Minibinder design against a Wphvirus helix-turn-helix DNA binding domain protein

Target sequence: MRMNSYRTLELIETAKKKISIGCSEGEMTFEEWNKINNHLDNAYIGLMRILNNRATKERLEDEII

Starting binder: MSKELIEFLKNFFDNDEELAEDFLDEIENFKEMIKEAAKSDPEEYKELKKNAISFLLALASIAEIKGNNEARDELIKMAKEIASQ

Predicted structure:
């Protein structure tokens, strides 16, 4: 079964766009937006690191015999 | 999955049923990644759990702001399940 972790990054980006619009339209305060956006950034950055590490590990294993 | 959680996700994603379903599918994929990392990569295991919990709690906060306490509670429950995994 193939995992689609890059799709998760797209969903996080979409959520960040939606809360930016919500904040600008008055649906949430800047303080609420900032806290939620920081959680989304932390999730995005952490997942990007994992995916990059997996890609690097796979490449090195293919090159080492 | 509760009807309330699915409705929240659809509304949040501009009534895009595909994105709402994709979110649920990606949470299940997260759980599978955590299971595999638990077997072989303890640093990745810790990082994956933290990332999944952060994403779920961010959405739970959004649900709370929108007054959808049922969706908030379900998202918090999912985060707690991952935390105890």
């Amino acid at each position: 079964m193939r995992m689609n972790s890059y799709r998760t990054l797209e969903l996080i980006e979409t959520a960040k766009k939606k809360i930016s619009i919500g904040c600008s339209e008055g649906e949430m305060t800047f303080e609420e937006w900032n806290k939620i956006n920081n959680h989304l950034d932390n999730a995005y950055i952490g997942l990007m690191r994992i995916l990059n590490n997996r890609a690097t590990k796979e490449r090195l294993e293919d090159e080492i015999i | 999955m509760s009807k309330e959680l699915i409705e929240f996700l659809k509304n949040f994603f501009d009534n895009d049923e595909e994105l709402a379903e994709d979110f649920l599918d990606e949470i299940e994929n997260f759980k599978e990644m955590i299971k595999e990392a638990a077997k072989s990569d303890p640093e990745e295991y810790k990082e994956l759990k933290k990332n999944a919990i952060s994403f779920l709690l961010a959405l739970a906060s959004i649900a709370e702001i929108k007054g959808n306490n049922e969706a908030r509670d379900e998202l918090i429950k999912m985060a707690k399940e991952i935390a105890s995994q």

Every structure and binding outcome here is a prediction drawn from a modelled interface, and none was measured.

The first mutant combined Glu47→Asn and Ala58→Leu, and predicted affinity fell sharply against the starting binder, which served as the reference. Glu47 had formed a salt bridge with the target's Arg49, and Ala58 had sat against the target's Leu40. The mutant could not be placed reliably. Losing the charge pair or crowding a snug helix contact could each explain that.

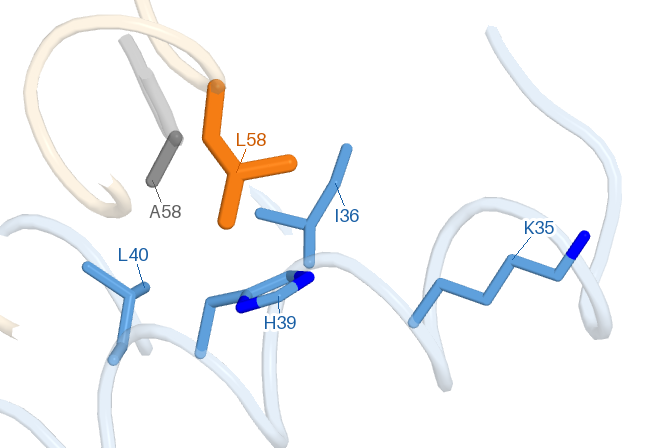
Ala58→Leu near target Lys35, Ile36, His39 and Leu40, with the old side chain gray, the new one orange and target residues blue. The close-ups each come from a single predicted structure, whose polar contacts are dashed; the text goes by what most predictions agree on, which may be fewer bonds.

With Glu26→Ser and Met33→Tyr, computed binding went down. Glu26, on the binder's second helix, had lain against target Arg7, Thr8 and Leu11 and hydrogen bonded to Thr8, whereas serine touched only target Met3. Tyr33 merely grazed target Ser5 and Arg54, where methionine had rested on Ser5. Either swap could have been responsible.

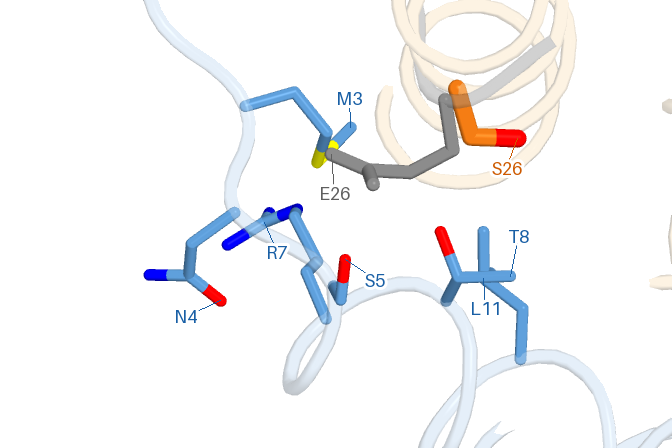
Glu26→Ser beside target Met3, Arg7, Thr8 and Leu11.

Glu26→Gly with Ala58→Lys was expected to be a much weaker binder, and no dependable complex emerged. Glycine removed the side chain facing target Thr8 and tends to loosen helices, while lysine put a long, charged group opposite target Leu40. Both large setbacks so far had enlarged Ala58, suggesting limited room there.

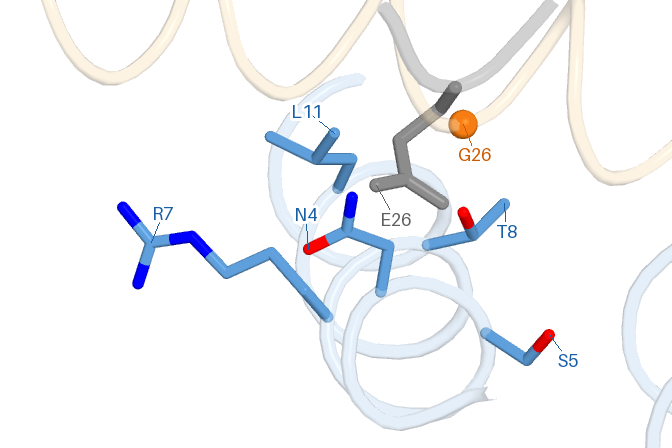
Glu26→Gly beside target Arg7, Thr8 and Leu11.

The mutant carrying Phe30→Leu, Glu44→Ala and Phe55→His came out far behind in the prediction. Its binding geometry was unresolved. Phe30 had touched target Thr8 and Leu47, Glu44 had paired with target Arg54, and Phe55 had nestled among target Thr8, Leu11, Ile12 and Leu40. A polar histidine plausibly suited that greasy patch poorly, though the swaps were not separated.

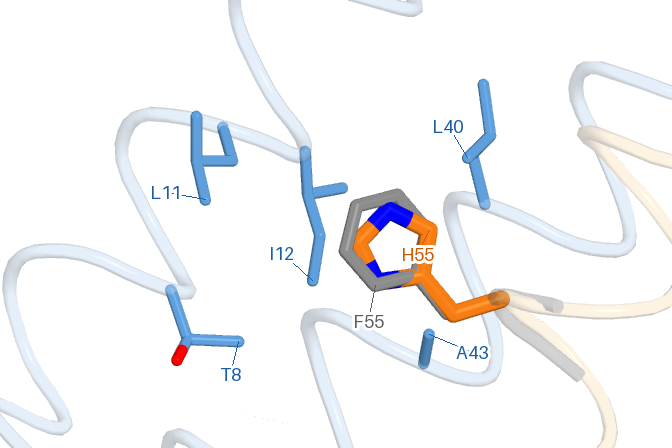
Phe55→His among target Thr8, Leu11, Ile12, Leu40 and Ala43.

Phe30→Ser, Leu48→Phe and Asn51→Thr together left predicted affinity about level, and the reference stayed. Ser30 lost the ring's contacts, while Phe48 kept leucine's contact with target Ile50. Thr51 hydrogen bonded to the backbone of target Leu47 instead of Gly46, and binder Leu57 gained a contact with target His39. Phe30 thus looked dispensable, at least alongside these swaps.

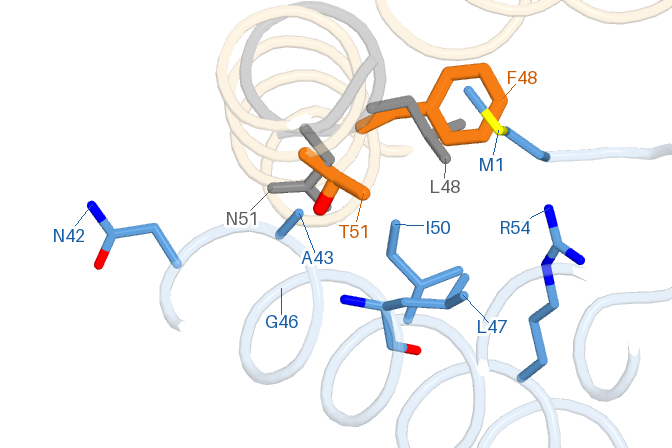
Asn51→Thr and Leu48→Phe near target Ala43, Gly46, Leu47 and Ile50.

The set Asp22→Phe, Glu32→Met and Glu44→Asp was predicted to diminish binding. Phe22 gave up a salt bridge with target Arg7 and leaned on both Arg7 and Leu11. The shorter Asp44 still paired with target Arg54 but no longer reached Ile50, and binder Phe55 lost touch with target Thr8. Binder position 32 made no lasting contact in either form.

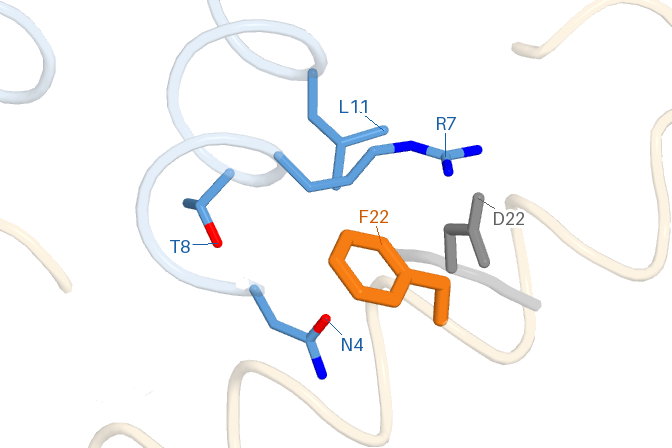
Asp22→Phe beside target Arg7 and Leu11.

For Asp22→Ala alone, computed binding held roughly steady, and the swap was not kept. Alanine only brushed target Arg7 and Leu11, so the lost salt bridge apparently contributed little. Its loss alone was therefore unlikely to explain the preceding mutant.

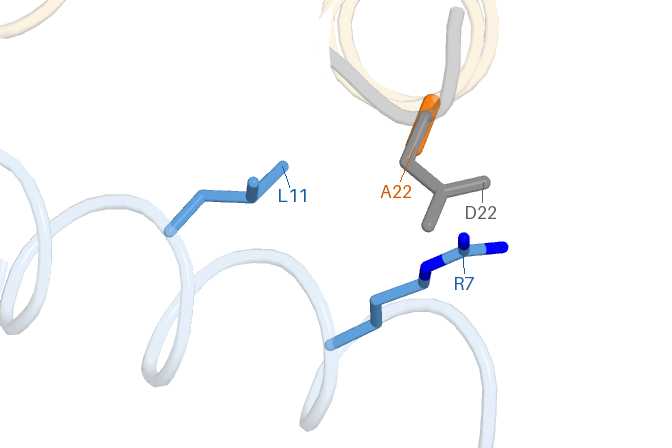
Asp22→Ala beside target Arg7 and Leu11.

Glu44→Arg made for a weaker predicted binder. Arginine, on the third helix, kept the contact with target Ile50 but brought a positive charge close to target Arg54, where glutamate had made a salt bridge. Exchanging attraction for repulsion was the likely cost.

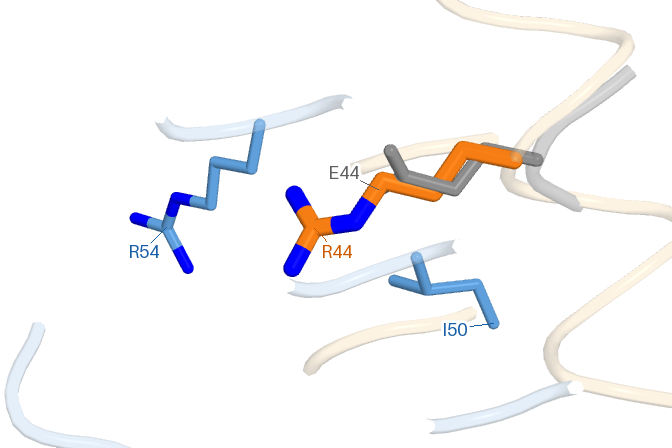
Glu44→Arg beside target Ile50 and Arg54.

With Phe23→Tyr, predicted affinity rose, and this mutant became the reference. The phenylalanine, on the second helix, had scarcely reached target Leu11. Tyrosine settled against it and hydrogen bonded to the backbone of target Leu11 and Ala15. The added hydroxyl probably anchored a ring that had been underused. Binder Leu57 also gained target His39, although some contacts were lost, including binder Phe55's with target Thr8.

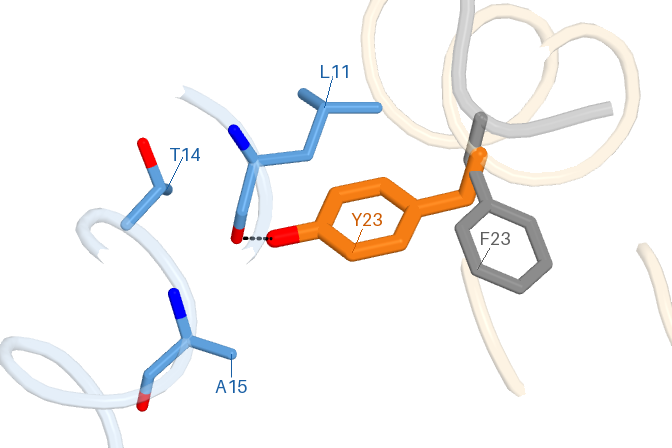
Phe23→Tyr beside target Leu11, Thr14 and Ala15.

Computed binding went down steeply for Phe12→Tyr, Leu19→Arg and Asn51→Glu, leaving no trustworthy arrangement to inspect. In the reference, Phe12 lay against target Lys18 and bonded to it through the backbone, Leu19 skimmed target Arg7, Leu11 and Thr14, and Asn51 bonded to the backbone of target Gly46. New charges beside Arg7 or against the target's helix may have been unwelcome, but no swap could be singled out.

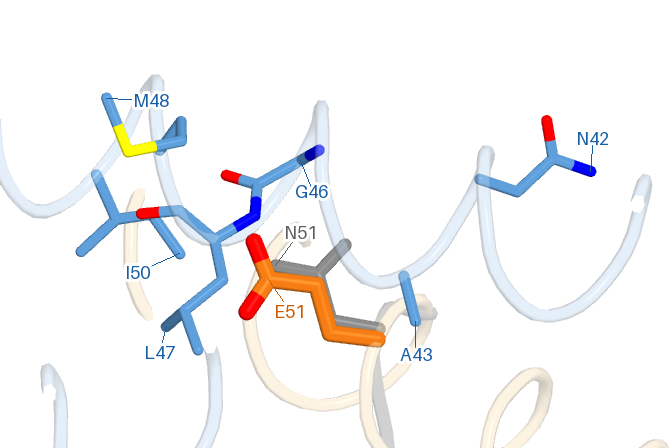
Asn51→Glu, overlaid on the earlier design's pose, near target Ala43, Gly46 and Leu47.

Asn51→Phe with Lys66→Gln came out about even in the prediction and was not retained. Phe51 traded the hydrogen bond to target Gly46 for contacts with target Thr8, Ala43 and Leu47, while binder Glu26 and Phe30 lost their packing against that threonine. Gln66 dropped the salt bridge to target Glu27. Gains and losses may have cancelled, or each may have been small.

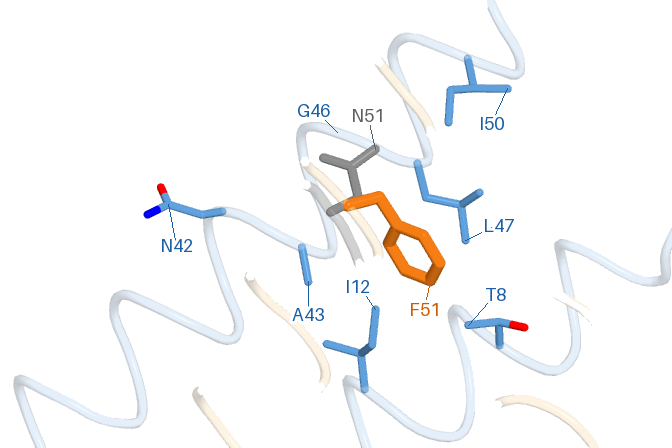
Asn51→Phe among target Thr8, Ala43, Gly46 and Leu47.

Phe13→Pro, in the loop after the first helix, lowered predicted affinity. Phenylalanine had rested on target Lys18, whereas proline made no lasting contact, and binder Tyr23 lost its hydrogen bond to target Ala15. Besides removing the aromatic surface, proline may have reshaped the loop enough to disturb the tyrosine.

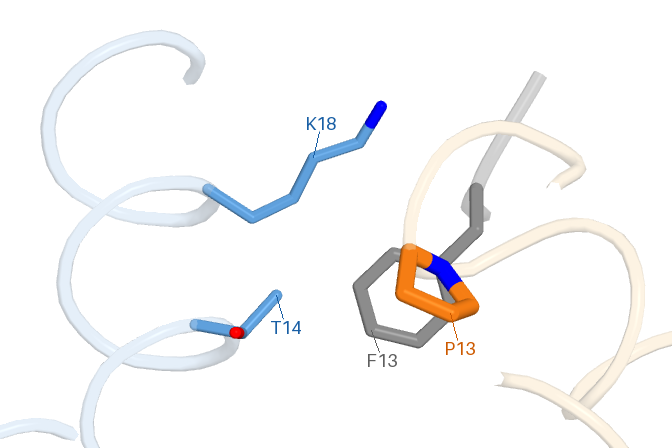
Phe13→Pro near target Thr14 and Lys18.

The pair Phe12→Arg and Leu48→Tyr was predicted to diminish binding greatly, and its placement was uncertain. Arginine replaced a ring lying against target Lys18 with a like charge, and tyrosine replaced the leucine touching target Ile50. Since position 48 had tolerated phenylalanine in another combination, Arg12 was the likelier cause, though the tyrosine's hydroxyl could also have mattered.

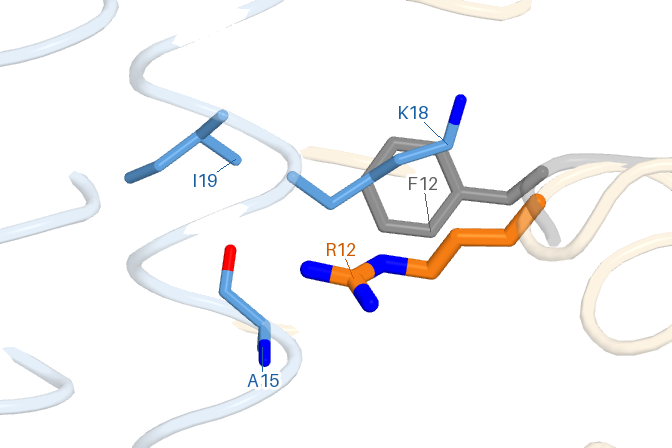
Phe12→Arg, overlaid on the earlier design's pose, near target Ala15, Lys18 and Ile19.

Met33→Asp with Ile65→Val came out ahead in the prediction, and both swaps entered the reference. Met33 had only loosely approached target Ser5, Leu47 and Arg54. Aspartate touched target Met3 and formed a salt bridge with Arg54, already the partner of binder Glu44. Val65 kept isoleucine's contacts with target Met28 and Glu32. The new charge pair was a plausible explanation, but binder Asn51, Ser54 and Ala58 also gained contacts along the third helix, and neither swap was tried alone.

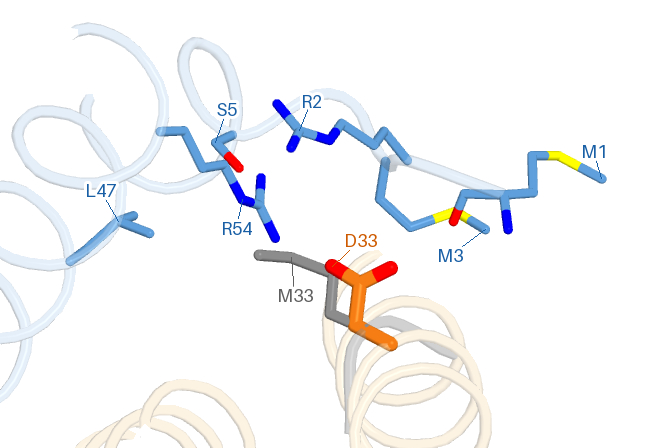
Met33→Asp near target Met3, Ser5, Leu47 and Arg54.

Ser84→Ala left computed binding essentially unchanged and was not carried forward. Neither residue, at the end of the fourth helix, engaged the target.

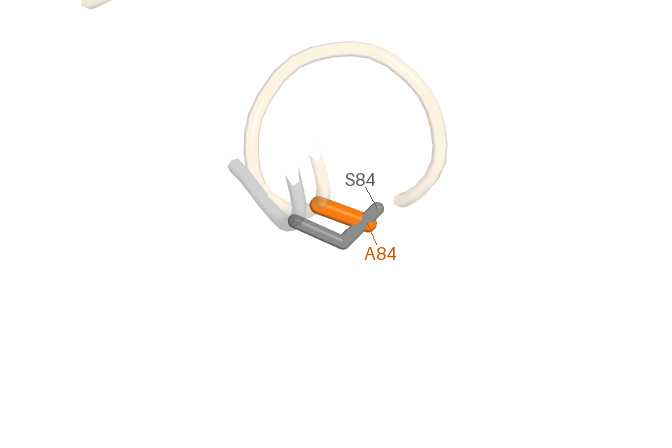
Ser84→Ala, with no target residue close enough to be drawn.

Met1→Ser, Glu26→Ala and Glu74→Ala were together predicted to boost binding, giving a new reference. Binder positions 1 and 74 made no lasting target contact before or after. Ala26 gave up glutamate's hydrogen bond to target Thr8 and its contacts with Arg7 and Leu11, but sat directly against Thr8, while binder Asp22 and Asp25 gained contacts with target Met3. Alanine favors helices more than the serine and glycine tried earlier, and may have allowed a closer fit, but its share of the gain was not isolated.

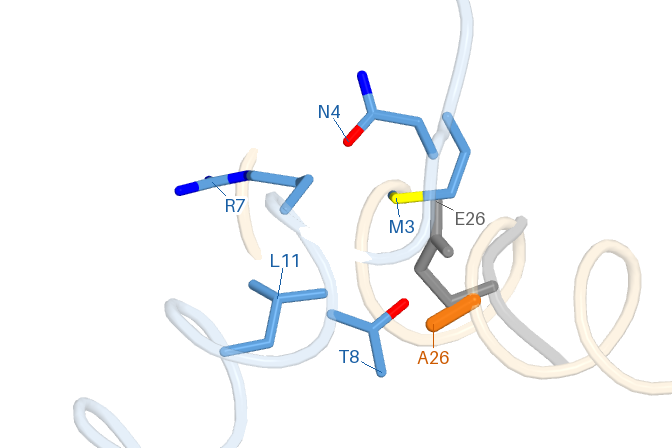
Glu26→Ala beside target Met3, Arg7, Thr8 and Leu11.

Asn29→Tyr was expected to bind about as well as the reference, which stood. Tyrosine kept the contact with target Met3 and added Asn4, but binder Ala26 lost target Thr8. Extra contact with the target's N-terminal loop apparently brought no net benefit.

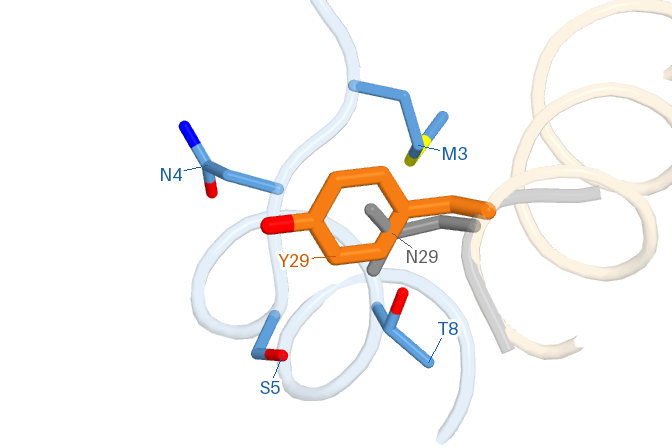
Asn29→Tyr near target Met3, Asn4, Ser5 and Thr8.

The best design carried Met1→Ser, Phe23→Tyr, Glu26→Ala, Met33→Asp, Ile65→Val and Glu74→Ala. Its predicted affinity was far above the starting binder's, and its interface was modelled with confidence.

Final binder: SSKELIEFLKNFFDNDEELAEDYLDAIENFKEDIKEAAKSDPEEYKELKKNAISFLLALASIAEVKGNNEARDALIKMAKEIASQ

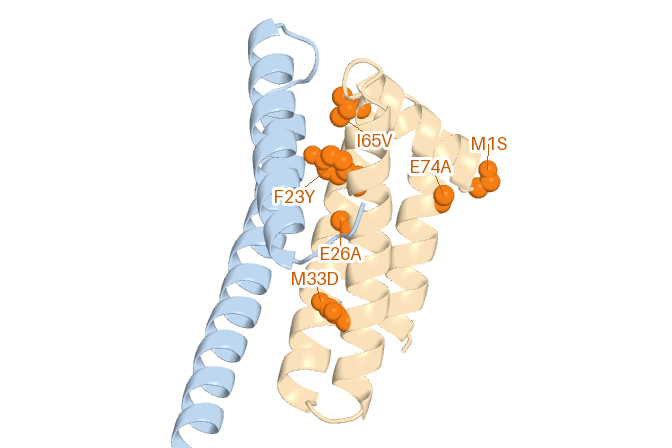
The final complex, with the target pale blue, the binder pale orange and side chains that differ from the start as orange spheres.

Overall, the predictions favor a binder with tyrosine at position 23, bonding to the backbone of target Leu11 and Ala15, and phenylalanines at 12 and 13 against target Lys18. They favor acidic residues at 33 and 44 facing target Arg54, and the best design kept Glu47 opposite target Arg49. Its third helix supplied a largely hydrophobic face, with Leu48 on target Ile50, Phe55 on Ile12, the small Ala58 on His39 and Leu40, Ile62 on Ile19 and Ile36, and Val65 on Met28. Alanine suited binder position 26 in combination, position 51 accepted several uncharged side chains, and the salt bridge from Asp22 appeared optional.

The clearest things to avoid, by these predictions, are a positive charge at binder position 44 and proline at 13. Larger residues at 58, histidine at 55, replacements for Phe12 and new charges at 19 or 51 also deserve caution, though each fared badly only in company with other swaps.